Client: The target is UPF0102 protein H0T43_08955, from Actinomycetota.

Target sequence: MSTDLRRHLGRTGERIALEHLERLGYRLVARNHRTRYGELDLIVHDDKTLVFVEVKARHASARAGSPLDAVSPPKQRQVRRMAAAWLCEAVARPRAAELRFDVVGVTVDAHGRLVRLEHLEAAF

Starting minibinder: MARRSVARFDFDPDGNIIAIRAPRMTPRIRRRIRRALRSHGYRPLRSRDGYERFENPDGRRVKLPRR

A model of the two together, with the target as the first chain:
């Protein structure tokens, strides 16, 4: 799969993940936020929790396996560093009592239609 | 690790929810699943077995174990 198709899949997955989170009552704080450690996919919040969300998108035709297979310890550390960087940089940070790191897995068909969504709250 | 406490939603080509799995159904996870169902037009059905059951306007049904 070409790099352009992979980027399109990623953007589609992030859009679907955000729509899911909004339907659950979360509000978007930021998307695709760059830090010196990499890019945070989605930051959302509700009245109690600020949530950093890693989005994993795949085609239904891909090999067996779950988009929610374990996030590697190096990736977990990277995401935590990115979250810390965002917290230090944020000008108008939402007031929230808790931080949480979620994973949303999005599986789409060849036409980009949603086939499966998996949401792991507090993944790490 | 709470990685196995996932809510999974399967969809038909028209975007309707056709299946839900949540192996570790906490009250918080259940509440969020109900919210997602409501946002997709599902309404609860009366049930006396071990399941909560829901139906959308097209007659599609899904269920959640009560525990």
């Amino acid at each position: 799969m070409s790099t352009d198709l992979r980027r399109h899949l990623g953007r589609t997955g992030e859009r679907i993940a955000l729509e899911h989170l909004e339907r659950l009552g979360y509000r978007l704080v930021a998307r695709n936020h760059r830090t010196r450690y990499g890019e945070l996919d989605l930051i959302v919040h509700d009245d109690k929790t600020l949530v950093f969300v890693e989005v994993k998108a795949r085609h239904a035709s891909a090999r067996a396996g779950s988009p929610l297979d374990a996030v590697s310890p190096p990736k977990q550390r990277q995401v935590r560093r990115m979250a810390a960087a965002w917290l230090c940089e944020a000008v108008a940070r939402p007031r929230a009592a808790e931080l949480r790191f979620d994973v949303v897995g999005v599986t789409v068909d060849a036409h980009g239609r949603l086939v499966r969504l998996e949401h792991l709250e507090a993944a790490f | 690790m709470a990685r196995r406490s996932v809510a999974r939603f399967d969809f038909d080509p028209d975007g309707n929810i056709i299946a839900i799995r949540a192996p570790r159904m906490t009250p918080r996870i259940r509440r969020r699943i109900r919210r997602a169902l409501r946002s997709h037009g599902y309404r609860p059905l009366r049930s006396r077995d071990g399941y909560e059951r829901f139906e959308n306007p097209d007659g599609r049904r899904v269920k959640l174990p009560r525990r």

Consultant: Every structure and binding effect discussed here is a computer prediction rather than a measurement.

Client: What does alanine in place of Arg28, in the binder's first helix, do?

Consultant: Computed binding goes down, so the starting sequence remains the working design. Arg28 forms a salt bridge with target Glu121, though it also lies near the target's positive Arg100. The bridge may outweigh that repulsion, but the mutant cannot be placed reliably on the target, so its contacts are unknown.

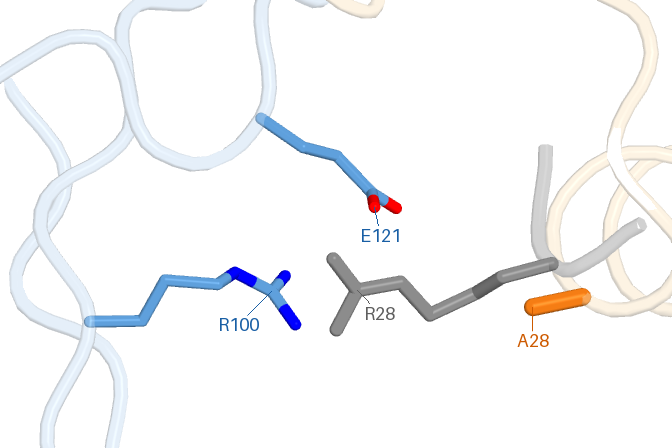
Alanine (orange) in place of binder Arg28 (gray), with target Arg100 and Glu121 in blue. Dashes in these pictures mark polar contacts in a single prediction; a bond that most other predictions lack is treated as absent in the text.

Client: And valine in place of Ala7, in the binder's first strand?

Consultant: The calculation strongly favors it, and this mutant becomes the working design. Both residues pair backbone to backbone with target His119, so the contacts do not explain the gain. Valine's branched side chain suits strands and may steady this one for pairing.

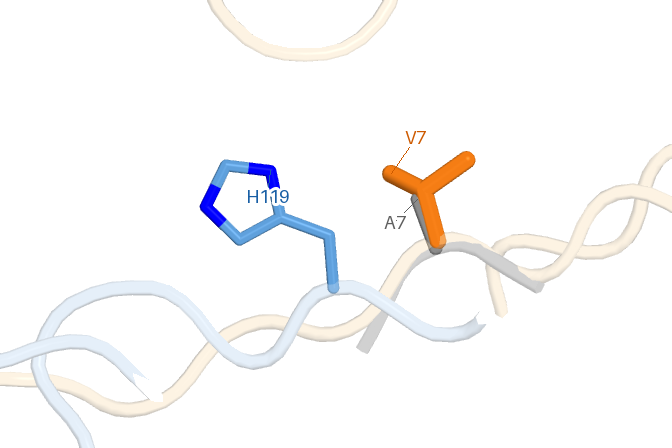
Valine in place of binder Ala7, beside target His119.

Client: What about glutamate in place of His40, in the binder's first helix?

Consultant: Computed binding is about the same, so His40 stays. Glutamate rests against target Arg23 as histidine does, and adds a salt bridge. Binder Ala36 gains packing and a backbone hydrogen bond with that arginine, while binder Ser39 stops packing against it. Binder Phe9 also gains packing with target Leu117, yet these changes bring no net benefit.

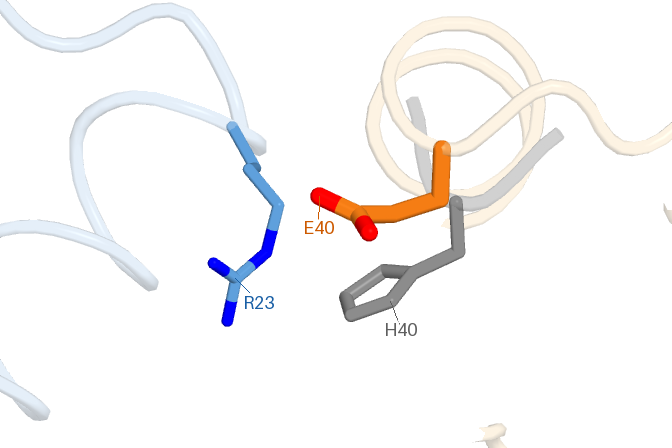
Glutamate in place of binder His40, beside target Arg23.

Client: How does lysine in place of Arg8, in the binder's first strand, fare?

Consultant: It is disfavored by the calculation and dropped. Arginine lies against target Arg116 and Glu118, whereas lysine touches only Glu118. Losing that packing seems to cost more than is gained by separating two positive charges.

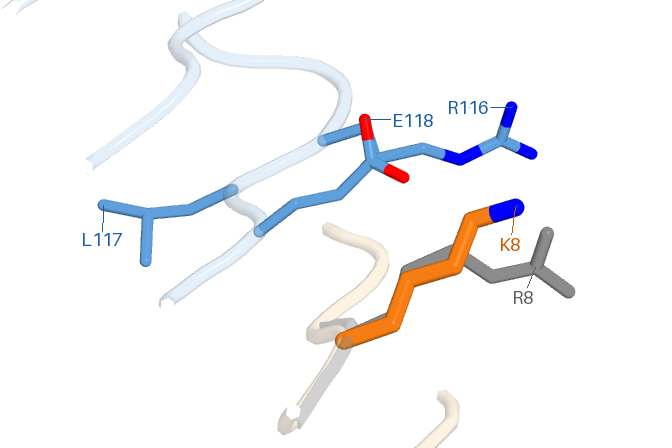
Lysine in place of binder Arg8, with target Arg116, Leu117 and Glu118.

Client: Phenylalanine in place of Ala2, in the binder's opening loop?

Consultant: Computed binding goes up, and Phe2 joins Val7 in the working design. Alanine only grazes target Ala122, while the ring settles against target Thr49, Glu98 and Arg100. The carbon portions of these polar side chains probably offer it a useful surface.

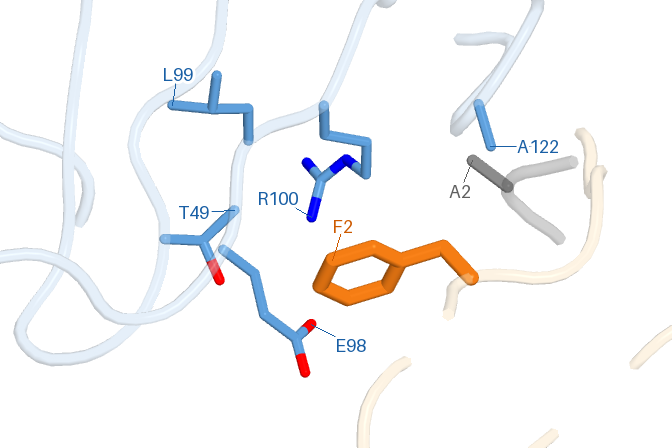
Phenylalanine in place of binder Ala2, with the old binder overlaid on the new pose, near target Thr49, Glu98, Arg100 and Ala122.

Client: And arginine in place of that Phe2?

Consultant: The calculation disfavors it, so Phe2 stays. Arginine gives up the ring's packing and finds no lasting partner, perhaps because target Arg100 repels it. Contacts with target Arg23 also shift from binder Arg35 to Ala36.

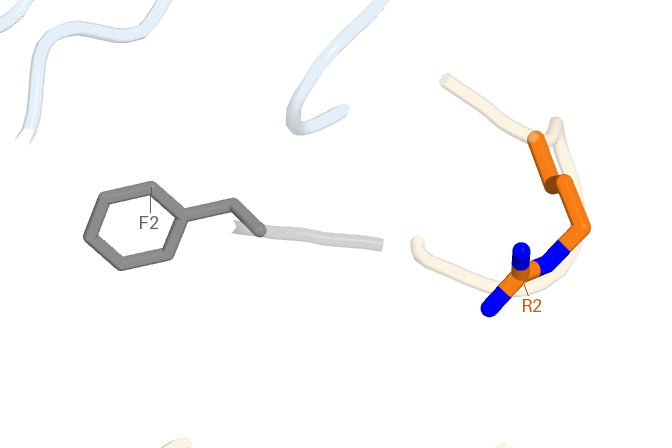
Arginine in place of binder Phe2, with the old binder overlaid on the new pose and no target residue close enough to draw.

Client: What happens with glutamine in place of Asp10, in the binder's first strand?

Consultant: Computed binding falls sharply, and Asp10 is kept. Its salt bridge with target Arg116 gives way to a hydrogen bond from glutamine to target Glu118, and the binder sits differently. The charge pair may help fix the strand's position.

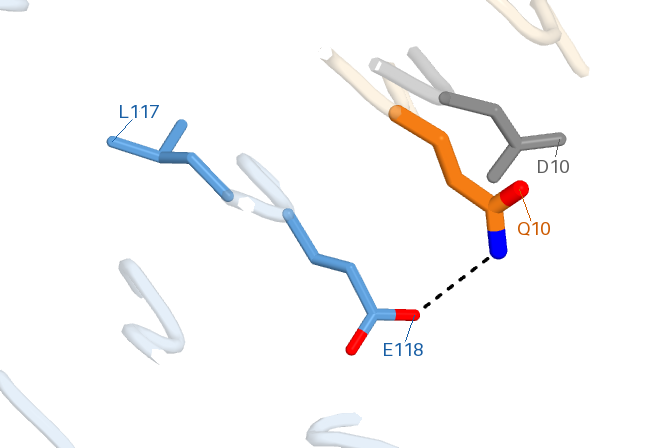
Glutamine in place of binder Asp10, with the old binder overlaid on the new pose, near target Leu117 and Glu118.

Client: And glutamate in place of the same Asp10?

Consultant: This too is strongly disfavored by the calculation and set aside. Glutamate keeps the salt bridge with target Arg116 and even packs against it, so the contacts give no clear reason. Both replacements are longer than aspartate, which suggests that its short reach matters and that charge alone is insufficient.

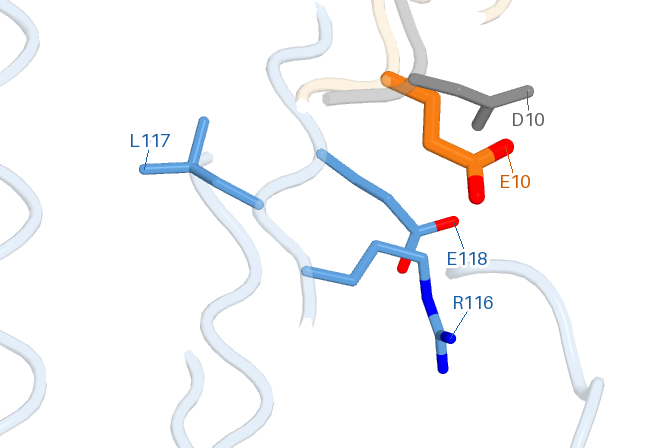
Glutamate in place of binder Asp10, with the old binder overlaid on the new pose, near target Arg116, Leu117 and Glu118.

Client: Tryptophan in place of Arg4, in the binder's opening loop?

Consultant: Computed binding drops steeply, so Arg4 remains. Arginine lies against target Leu120, while tryptophan meets target Ala123 instead. Binder Val6 picks up packing with Leu120, but binder Arg35 leaves target Gly25 and binder Ser39 loses a hydrogen bond to target Arg23. The bulky ring may disturb how the helix is seated.

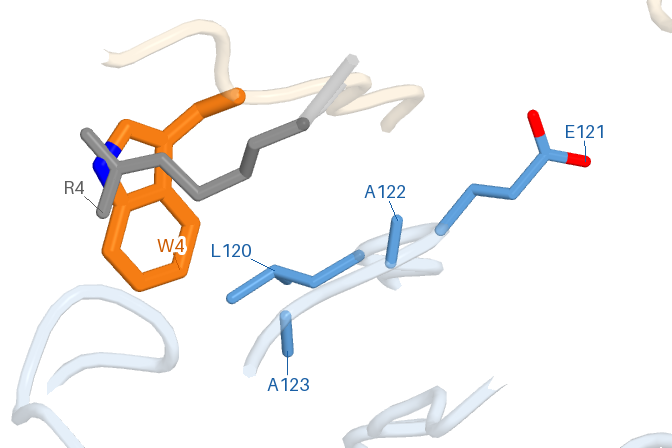
Tryptophan in place of binder Arg4, with target Leu120 through Ala123.

Client: What about tyrosine in place of binder His40?

Consultant: It is favored by the calculation and enters the working design. Like histidine, tyrosine leans on target Arg23. Binder Arg4 gains a hydrogen bond to the backbone of target Ala123, and binder Phe9 packs against target Leu117. Binder Ala36 bonds to the backbone of Arg23, although binder Arg35 loses touch with that residue. The binder may sit better overall, but the Phe9 and Ala36 gains also appear with glutamate here, so they cannot be the whole explanation.

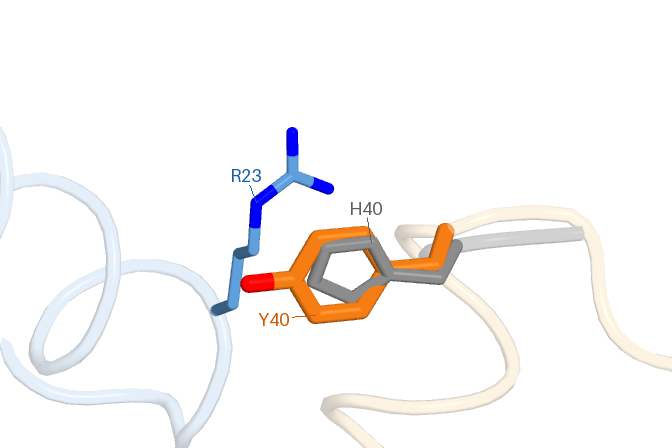
Tyrosine in place of binder His40, beside target Arg23.

Client: And tyrosine in place of Phe9, in the binder's first strand?

Consultant: Computed binding goes down, and Phe9 stays. Either ring contacts target His20 and Leu117, with the backbone bond to Leu117 intact. Farther away, binder Phe2 loses its packing with target Thr49, Glu98 and Arg100. Accommodating the hydroxyl may nudge the binder enough to loosen that loop.

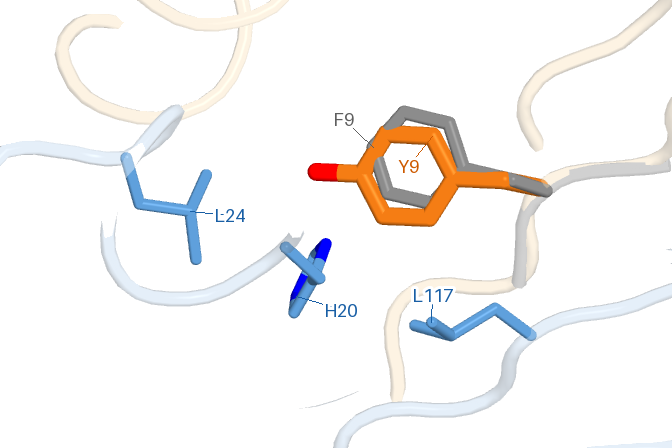
Tyrosine in place of binder Phe9, with target His20, Leu24 and Leu117.

Client: Leucine in place of Val6, on the same binder strand?

Consultant: The calculation shows no real preference, so Val6 is retained. Valine only brushes target Leu68, His119 and Leu120. Leucine makes fuller contact, with target Glu118 and Leu120, but this earns no predicted gain.

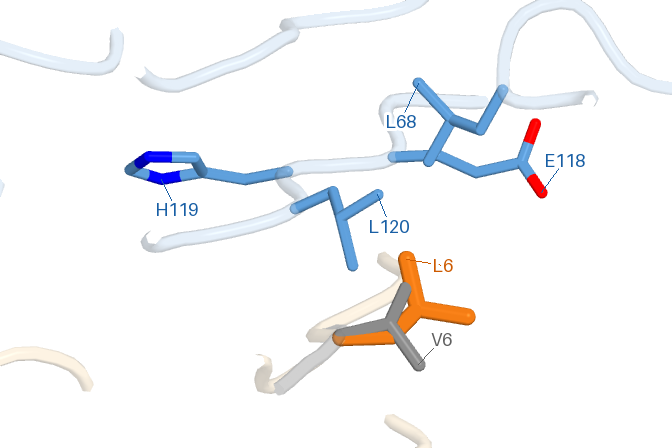
Leucine in place of binder Val6, with target Leu68, Glu118, His119 and Leu120.

Client: How about alanine in place of Arg32, in the binder's first helix?

Consultant: The calculation heavily disfavors it, and Arg32 stays. On the target, arginine forms a salt bridge with Asp46, bonds to the backbone of Leu24, and lies against Leu24 and Tyr26. Alanine keeps only the Leu24 packing. Binder Phe2 also loses its packing, and a new hydrogen bond from binder Tyr40 to target Arg23 does not compensate. Arginine's length and charge probably anchor the helix.

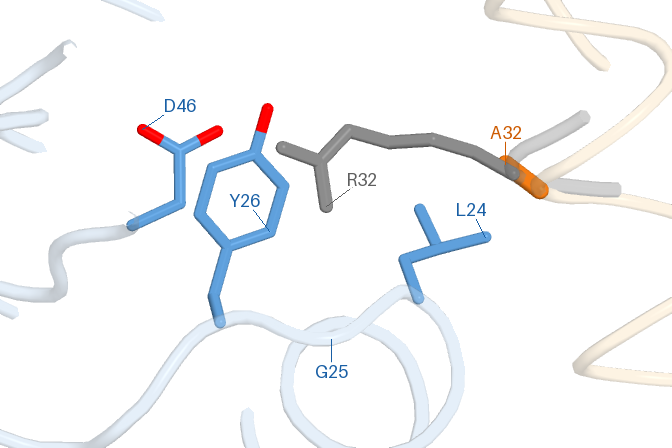
Alanine in place of binder Arg32, with target Leu24, Gly25, Tyr26 and Asp46.

Client: Tyrosine in place of Arg53, in the binder's third strand?

Consultant: Computed binding is essentially unchanged, and the substitution is not kept. Neither residue makes lasting contact with the target, which probably explains why. Binder Arg4 loses its hydrogen bond to target Ala123 at no evident cost.

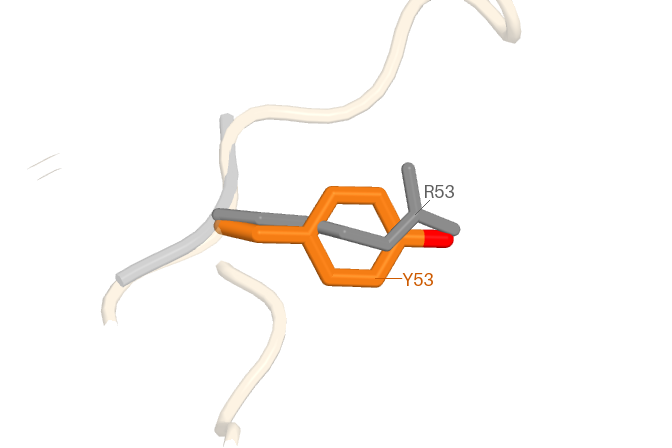
Tyrosine in place of binder Arg53, with no target residue close enough to draw.

Client: What does isoleucine in place of binder Arg8 do?

Consultant: Computed binding holds about level, so Arg8 remains. Isoleucine preserves the packing with target Arg116 and Glu118. It removes a positive charge near Arg116, but binder Arg21 now comes close to that residue, possibly offsetting any relief.

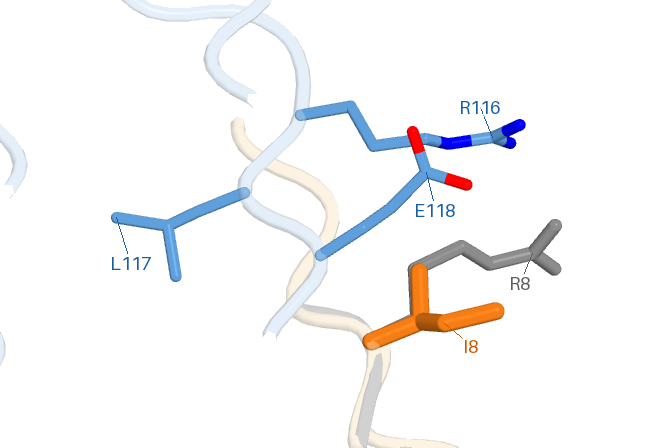
Isoleucine in place of binder Arg8, with target Arg116, Leu117 and Glu118.

Client: And valine in place of binder Arg8?

Consultant: Again the calculation is indifferent, and the working design stands. Valine also touches target Arg116 and Glu118, with binder Arg21 approaching Arg116. Of the residues tried here, only lysine loses the Arg116 packing and only lysine is disfavored, suggesting that this contact matters more than charge.

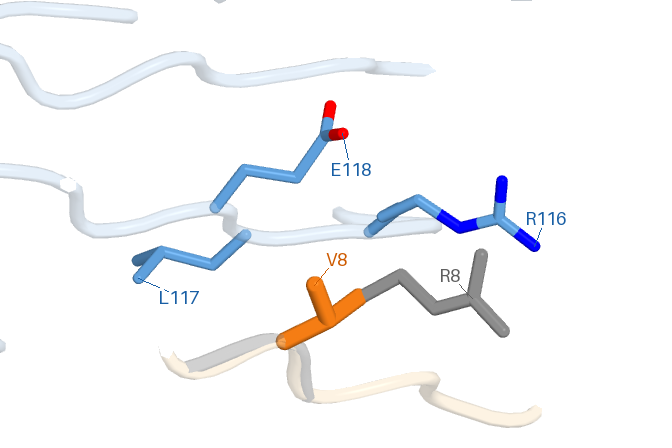
Valine in place of binder Arg8, with target Arg116, Leu117 and Glu118.

Client: Phenylalanine in place of binder Tyr40?

Consultant: Computed binding goes down sharply, so Tyr40 is kept. Without the hydroxyl, the ring no longer holds against target Arg23. Binder Ala36 loses its packing and backbone bond there too, and binder Phe9 stops packing with target Leu117. Histidine, glutamate and tyrosine all maintain the Arg23 contact, so a polar group seems important at this position.

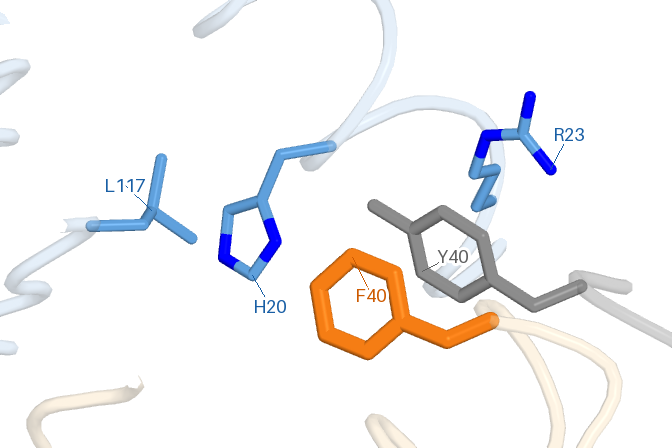
Phenylalanine in place of binder Tyr40, with target His20, Arg23 and Leu117.

Client: Which design comes out best overall?

Consultant: The one with phenylalanine in place of Ala2, valine in place of Ala7 and tyrosine in place of His40. Its computed binding is far better than the starting binder's, and its interface is predicted with confidence.

Final sequence: MFRRSVVRFDFDPDGNIIAIRAPRMTPRIRRRIRRALRSYGYRPLRSRDGYERFENPDGRRVKLPRR

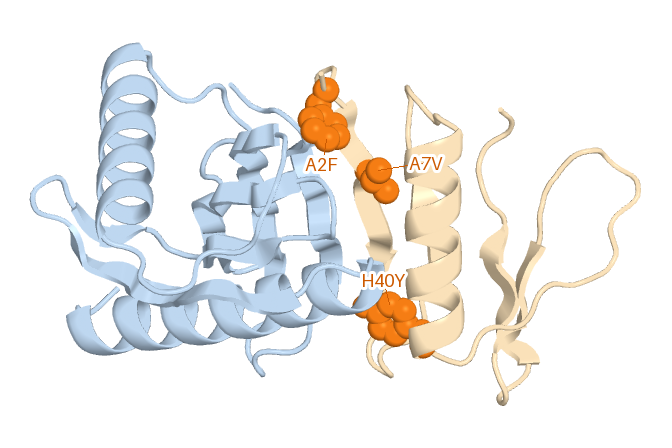
The final complex, with the target pale blue, the binder pale orange and the side chains of binder Phe2, Val7 and Tyr40 as orange spheres.

Client: So what does this target want from a binder?

Consultant: The predictions favor a binder strand paired with the target backbone from Val115 to Glu121. Along the binder, they favor valine at 7, phenylalanine at 9 against target His20 and Leu117, and a short aspartate at 10 facing target Arg116. Binder position 8 accepts arginine, isoleucine or valine, all of which span target Arg116 and Glu118. In the binder's opening loop, they prefer a phenyl ring at 2 and arginine at 4.

In the binder helix, they favor arginines at 28 and 32, reaching target Glu121 and Asp46 respectively, and the polar-tipped ring of tyrosine at 40 beside target Arg23. They argue against trimming those arginines to alanine, lengthening position 10, adding a hydroxyl at 9 or removing the one at 40, and against arginine at 2, tryptophan at 4 or lysine at 8.